# Recognising a mixed surface on restriction endonuclease subunit S

A site that mixes hydrocarbon with charge poses two chemical problems at once. Nonpolar side chains must be covered closely enough to exclude water, while polar groups that lose their water need new partners. Here the site belongs to a bacterial restriction endonuclease subunit S, possibly a single domain of it, and the binder is a helical miniprotein of 94 residues.

Target sequence: MAIFGAGSTWYGSDEKKDYFFEKGIYEIGWDYPDAKDLYDAFSLLKAGDIIYLKSSSPGSRDIRVKGVGIVTTSFLHSLFLGSNPSKLDIESEEITVRMQVKWIIKNDFYISIPMSEGKMTNVRAATFYEESLPYVQKEIIDKLFP

Starting binder: RRRRRERLISLLEGFLEDGGDFDKLLERINAVEDERDREFFLKIYDLAKTAFDNAAKRISEGSDGYEYLYKDAKELKEAFLEEVRLFIEHLRRQ

Predicted structure:
Amino acid sequence: MAIFGAGSTWYGSDEKKDYFFEKGIYEIGWDYPDAKDLYDAFSLLKAGDIIYLKSSSPGSRDIRVKGVGIVTTSFLHSLFLGSNPSKLDIESEEITVRMQVKWIIKNDFYISIPMSEGKMTNVRAATFYEESLPYVQKEIIDKLFP
Amino acid sequence: RRRRRERLISLLEGFLEDGGDFDKLLERINAVEDERDREFFLKIYDLAKTAFDNAAKRISEGSDGYEYLYKDAKELKEAFLEEVRLFIEHLRRQ
């Protein structure tokens, strides 16, 4: 089980969290060729991994979490057989992947990372990343299993 | 297009026949004469190979939970080829 942070606001203004909650999915708002680094991280998802939707400023210790879900399929499965949510469209040449997610938390909460955790990096400014800070991992897990 | 779909199916069928040989798949994609099709197929190849390699690396490192999905790289390859086979069936229905 790994934990991933994910953005849900497309093009700086188009909030997709309710769409993701309704359809039971997550997808990156970028076509694969334009976001290869994000898809590299995205390709690590497997059934049982946790995704949290978030908003945060670069270098900020404050994270707005918009939702938390559990991935129910692997990336490899979603790439080819997720055809209805996934879009490997040979006519439009779009290559996007929709992961199946069971959304458990669908409301806002905040994580404030204390100064004792050291300097903040810009990792959480990315649209999609693996969460490696134990403090944040624990906060997410504690919300899922209060 | 129908012609693009048929080319992609042919490439993927060859990939299955070769037991999932990514190097041979790349060679065949590079031999595609239509530049637009070749570029698109290269994008699919790149994403699929990246996803497979990342999963295989996780299995080899004993990373969290991959051993519950796939015992080893052989089992991963078998599952991946089955996904490719099902994708071919999907393409044929379009």

All structures are predicted, and every change in binding is a model's assessment of them rather than a measurement. Each mutant is made from, and compared with, the best binder so far, called the incumbent.

## A loop, the amino terminus and the target's 88–95 segment

Under the Y66F mutation, interaction with the target is predicted to be essentially unaffected. The binder's loop tyrosine donates a hydrogen bond to the backbone of target L44 and lies against target K46. Phenylalanine lacks the hydroxyl and keeps no steady contact, which suggests that these interactions contribute little net benefit. Y66 stays.

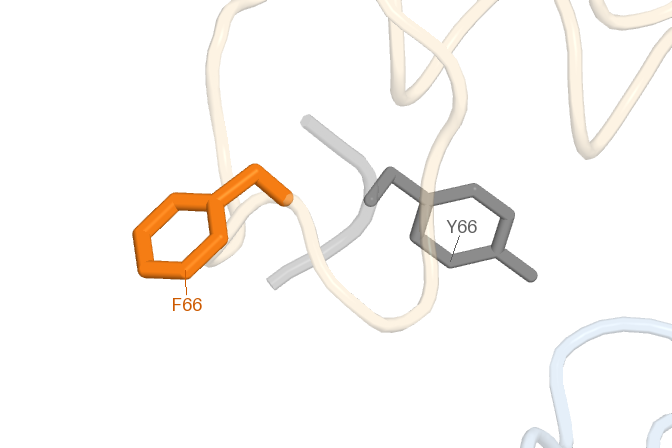
Y66F, with the old binder laid onto the new pose and no target residue near enough to draw; close-ups show old side chains in gray, new ones in orange and target residues in blue. The close-ups each come from a single predicted structure, whose polar contacts are dashed; a bond that most other predictions lack is treated as absent in the text.

Mutant I44V preserves predicted binding. On binder helix 3, isoleucine rests against target L88, whereas valine, one carbon smaller, only grazes target L88 and I95. A snug fit seems dispensable here, but with nothing gained the incumbent stands.

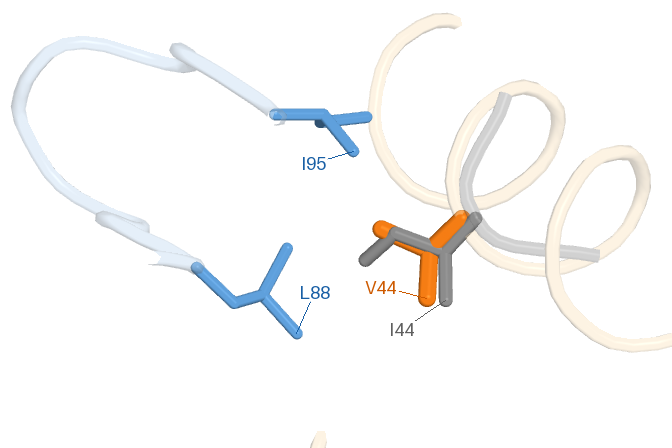
I44V beside target L88 and I95.

The R1I variant is expected to associate about as readily as the incumbent. The binder's terminal arginine merely brushes target I90 and E91, and isoleucine settles against the latter. A chain end is often mobile, which may make such contact cheap to gain or lose. The mutation is not kept.

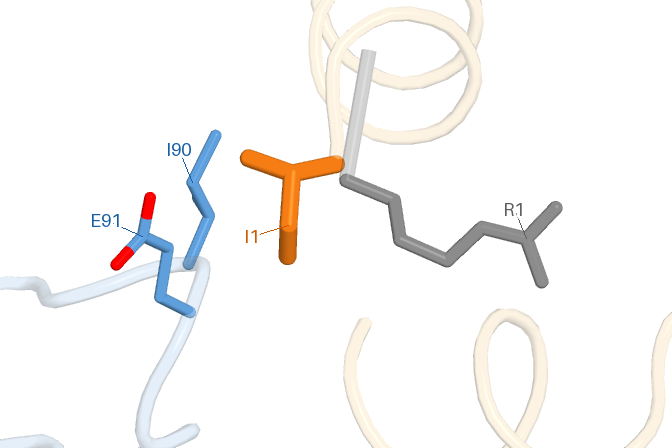
R1I with target I90 and E91.

With I44T, modelled binding holds steady. Threonine gives up the contact with target L88 and just reaches target I95. Together with valine, it implies that this position tolerates a smaller branched side chain, even a polar one. Isoleucine remains.

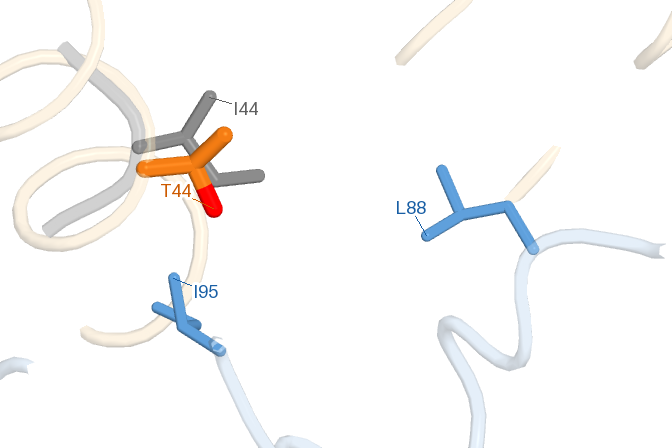
I44T near target L88 and I95.

F40E leaves the computed interaction about the same. The binder's phenyl ring spans target I90, E93 and I95, while glutamate touches only E93, a like charge. Binder R4, R5 and R36 also lose packing, although binder L8 now meets target I90. These contacts would suggest a penalty and do not explain its absence. F40 is retained.

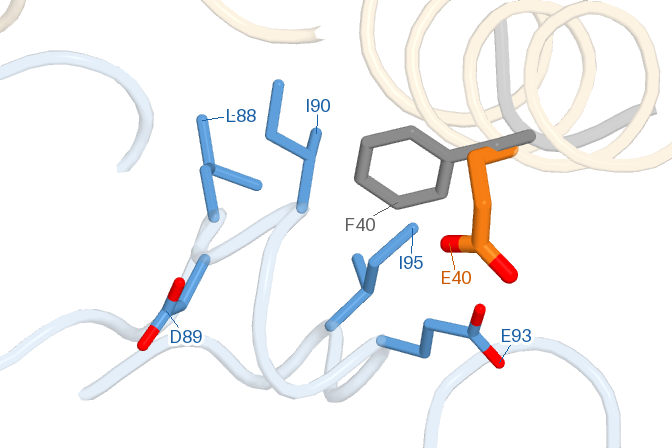
F40E among target L88, D89, I90, E93 and I95.

## Around target H77 and Y32

Mutant E83Y enhances predicted binding. On binder helix 4, glutamate hydrogen-bonds to target H77, whereas tyrosine lies across target L76, H77 and F80. Covering this largely nonpolar patch with a ring plausibly outweighs losing both that bond and one between binder N54 and target D40. The mutant becomes the incumbent.

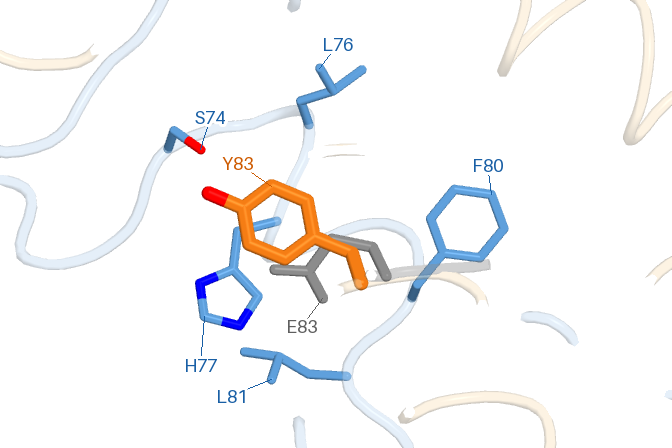
E83Y with target S74, L76, H77, F80 and L81.

The K43N variant is predicted to associate more readily than the incumbent. Lysine touches target P33 and I95; asparagine fits against target Y32 and P33 and hydrogen-bonds to target K36. Removing a positive charge near K36 may be the advantage. Meanwhile binder I44 gains contact with target I95 and binder A51 with target L76, but binder D46 loses its polar links to target Y32 and K36. N43 is carried forward.

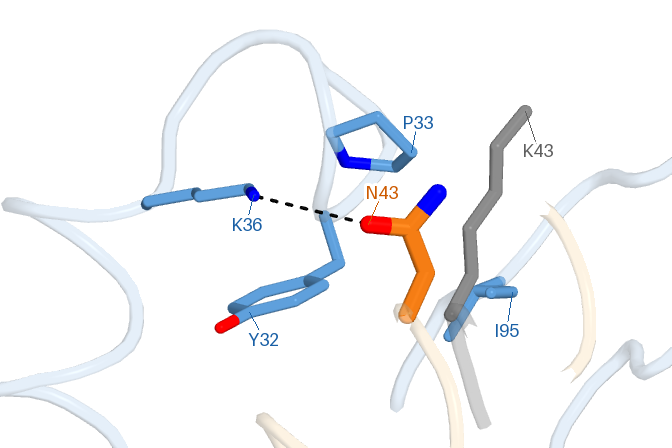
K43N beside target Y32, P33, K36 and I95.

With L86E, binding rises in the model. Leucine's contact with target L81 gives way to a hydrogen bond from glutamate to target H77, so the histidine again has a polar partner. This may offset two losses: the bond from binder N43 to target K36, and the contact of binder A51 with target L76. E86 joins the incumbent.

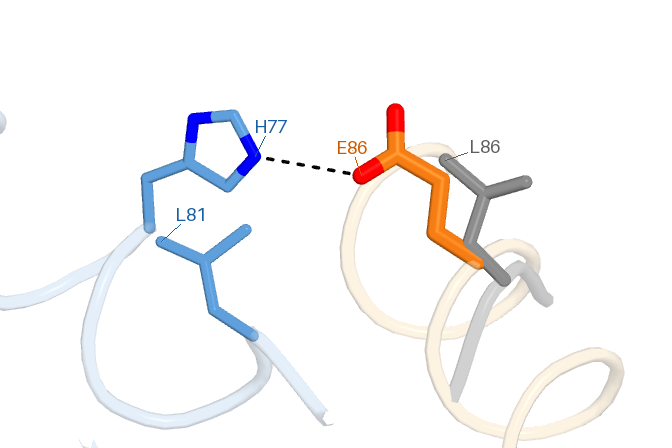
L86E with target H77 and L81.

## The face of helix 3, with the amino terminus

Under N54S, the predicted interaction is little changed. Asparagine hydrogen-bonds to target S43 and leans on target L44, while the shorter serine only skims L44. Water may compensate for the broken bond. N54 stays.

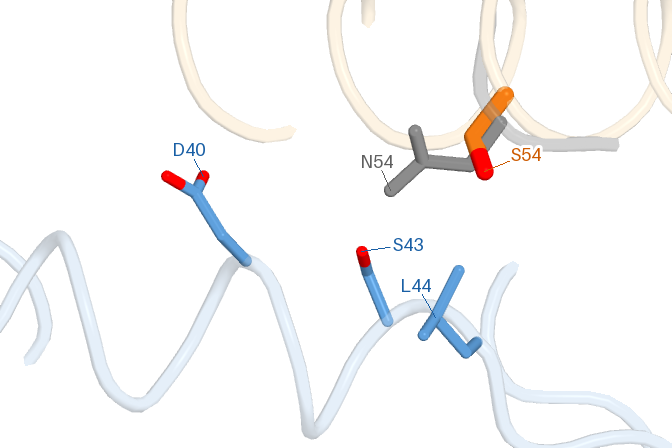
N54S near target D40, S43 and L44.

The double mutant R4L with A51I has greatly diminished predicted binding. Leucine still touches target I90 but forfeits arginine's hydrogen bond to that residue's backbone and its salt bridge to target E93. At binder position 51, alanine meets only target F75, whereas isoleucine also reaches target L76 and L79, possibly crowding the helices. Binder N43 regains its bond to target K36, and binder E86 loses its bond to target H77. Either mutation, or both, could be responsible, and neither is kept.

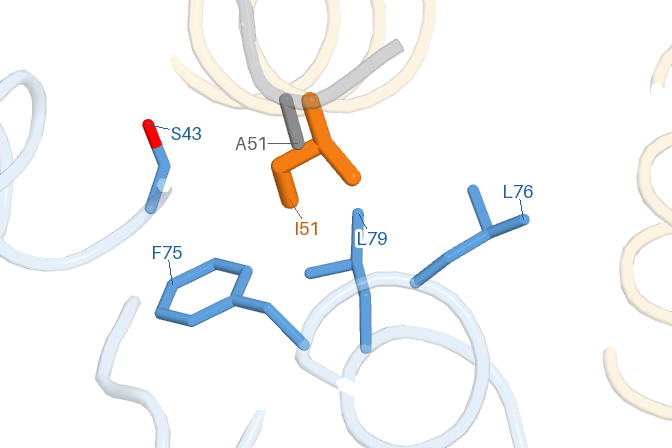
A51I with target S43, F75, L76 and L79.

The variant combining R1S and D46E is expected to associate more readily than the incumbent. Serine, like arginine, makes only glancing contact with target I90 and E91. Aspartate simply rests against target Y32, but glutamate, one methylene longer, adds a hydrogen bond to it and a salt bridge to target K36. Extra reach is a plausible explanation, although neither mutation is tested alone. Both are carried forward.

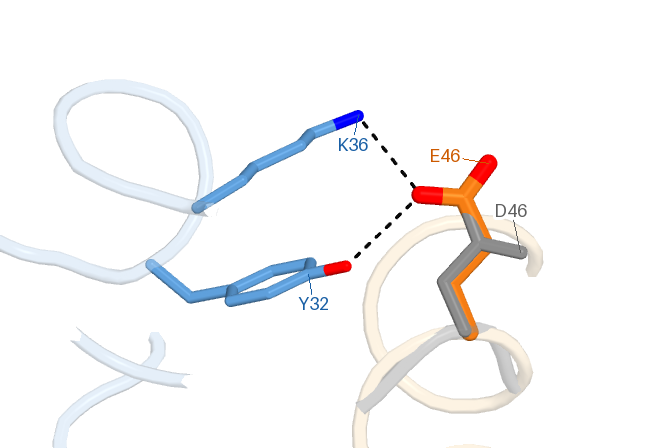
D46E with target Y32 and K36.

With L47S, modelled binding drops sharply. Leucine nestles among target Y32, Y39, F75 and L79, and serine retains only Y32. A small hydroxyl-bearing side chain probably leaves this hydrophobic hollow unfilled, and gains elsewhere, including a bond from binder N54 to target D40, do not compensate. L47 remains.

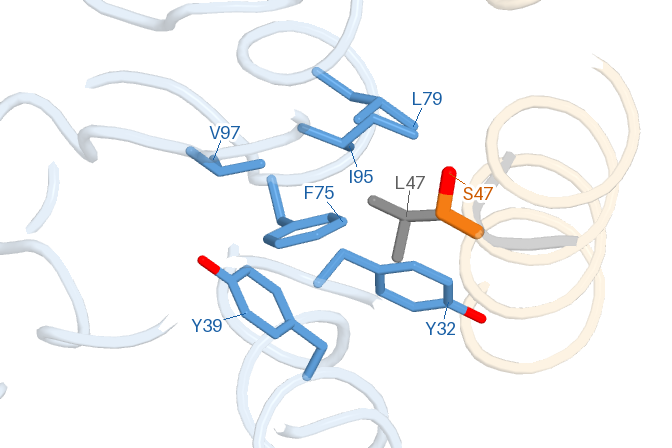
L47S among target Y32, Y39, F75, L79, I95 and V97.

## Helix 4 and the preceding loop

Under Y83K, the predicted interaction is strongly disfavoured. Tyrosine covers target L76, H77 and F80, whereas lysine scarcely engages target H77, F80 and L81. Among other shifts, binder R58 loses its salt bridge to target E130. Since tyrosine outperforms both glutamate and lysine, the patch appears to prefer a broad ring to a flexible chain of either charge. Y83 is retained.

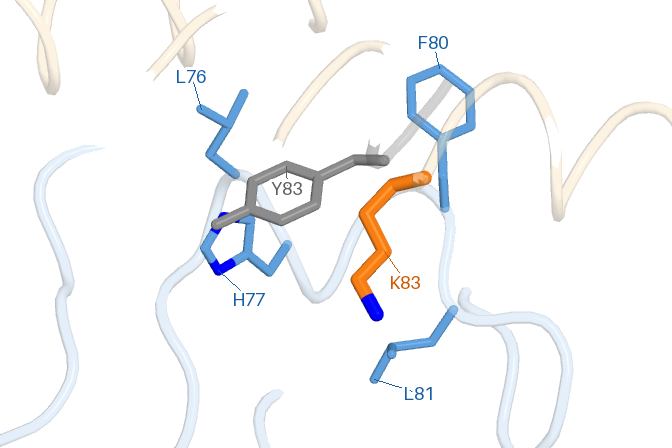
Y83K with target L76, H77, F80 and L81.

Mutant F80L shows enhanced computed binding. The binder's phenylalanine contacts target L76 and the target's own F80, and leucine keeps only the latter. However, binder I44, A51 and Y83 gain contact with target L88, L76 and L81, respectively. The smaller side chain may let the helices seat differently, even though binder E86 loses its bond to target H77 and binder L69 and H90 lose contacts. L80 enters the incumbent.

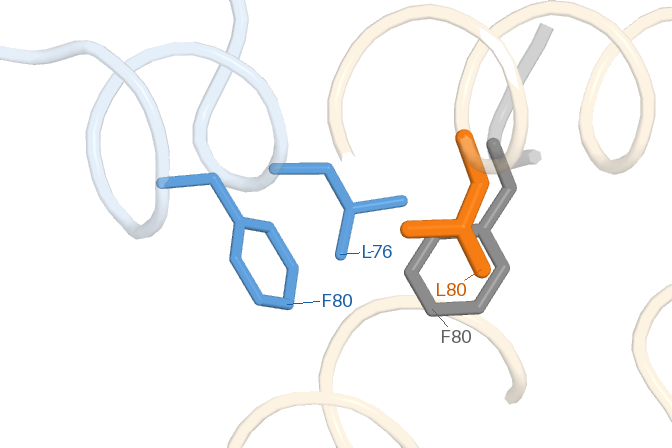
Binder F80L beside target L76 and F80.

The L80A variant is predicted to associate less readily than the incumbent. Alanine no longer reaches target F80 and only grazes target L76, while binder I44 parts from target L88 and I95. Leucine thus outperforms both a larger and a smaller residue, suggesting an optimum in size, and it stays.

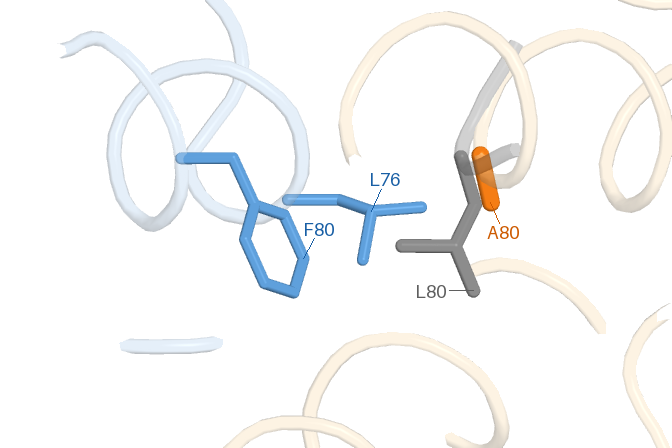
Binder L80A beside target L76 and F80.

With L69F, binding holds steady in the model. This binder loop residue goes from a marginal to a fuller contact with target A47, but an alanine perhaps offers too little surface to matter. The mutation is not adopted.

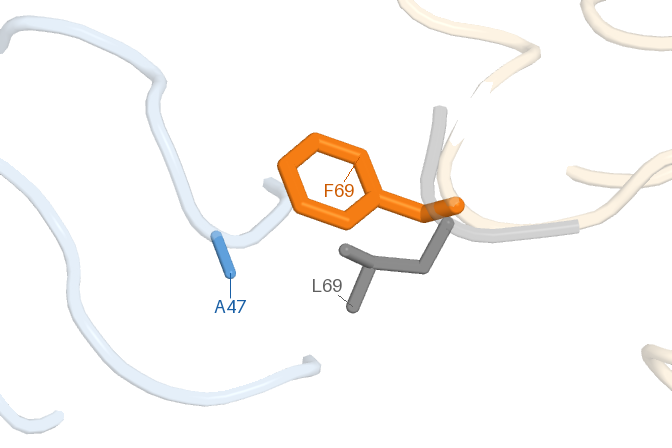
L69F next to target A47.

## The interface as a whole

The best design carries R1S, K43N, D46E, F80L, E83Y and L86E. It is predicted to bind far better than the starting design, and its interface is modelled with confidence.

Final binder: SRRRRERLISLLEGFLEDGGDFDKLLERINAVEDERDREFFLNIYELAKTAFDNAAKRISEGSDGYEYLYKDAKELKEALLEYVREFIEHLRRQ

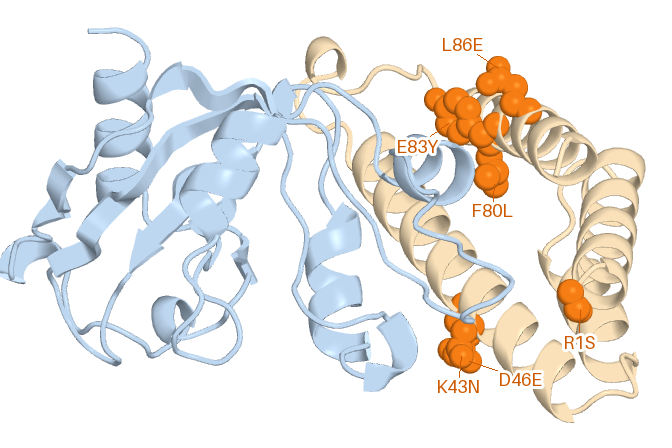
The final complex, with the target in pale blue, the binder in pale orange and side chains that differ from the start as orange spheres.

The predictions favour a fitted hydrophobic centre against the target helix running from F75 to L81. Binder position 47 suits leucine, position 83 an aromatic ring such as tyrosine, and position 80 a medium-sized aliphatic side chain.

Around this centre, they favour a neutral amide at binder position 43 and glutamate at 86, although the latter's bond to target H77 does not persist. Glutamate at binder position 46, reaching target Y32 and K36, is favoured in combination with S1. Binder R4 and A51 are best retained, given the cost of replacing them together. Binder positions 40, 44, 54, 66 and 69 tolerate the substitutions tried. The clearest things to avoid in the binder, by these predictions, are a small polar residue at 47, a charged chain at 83 and a side chain as short as alanine at 80.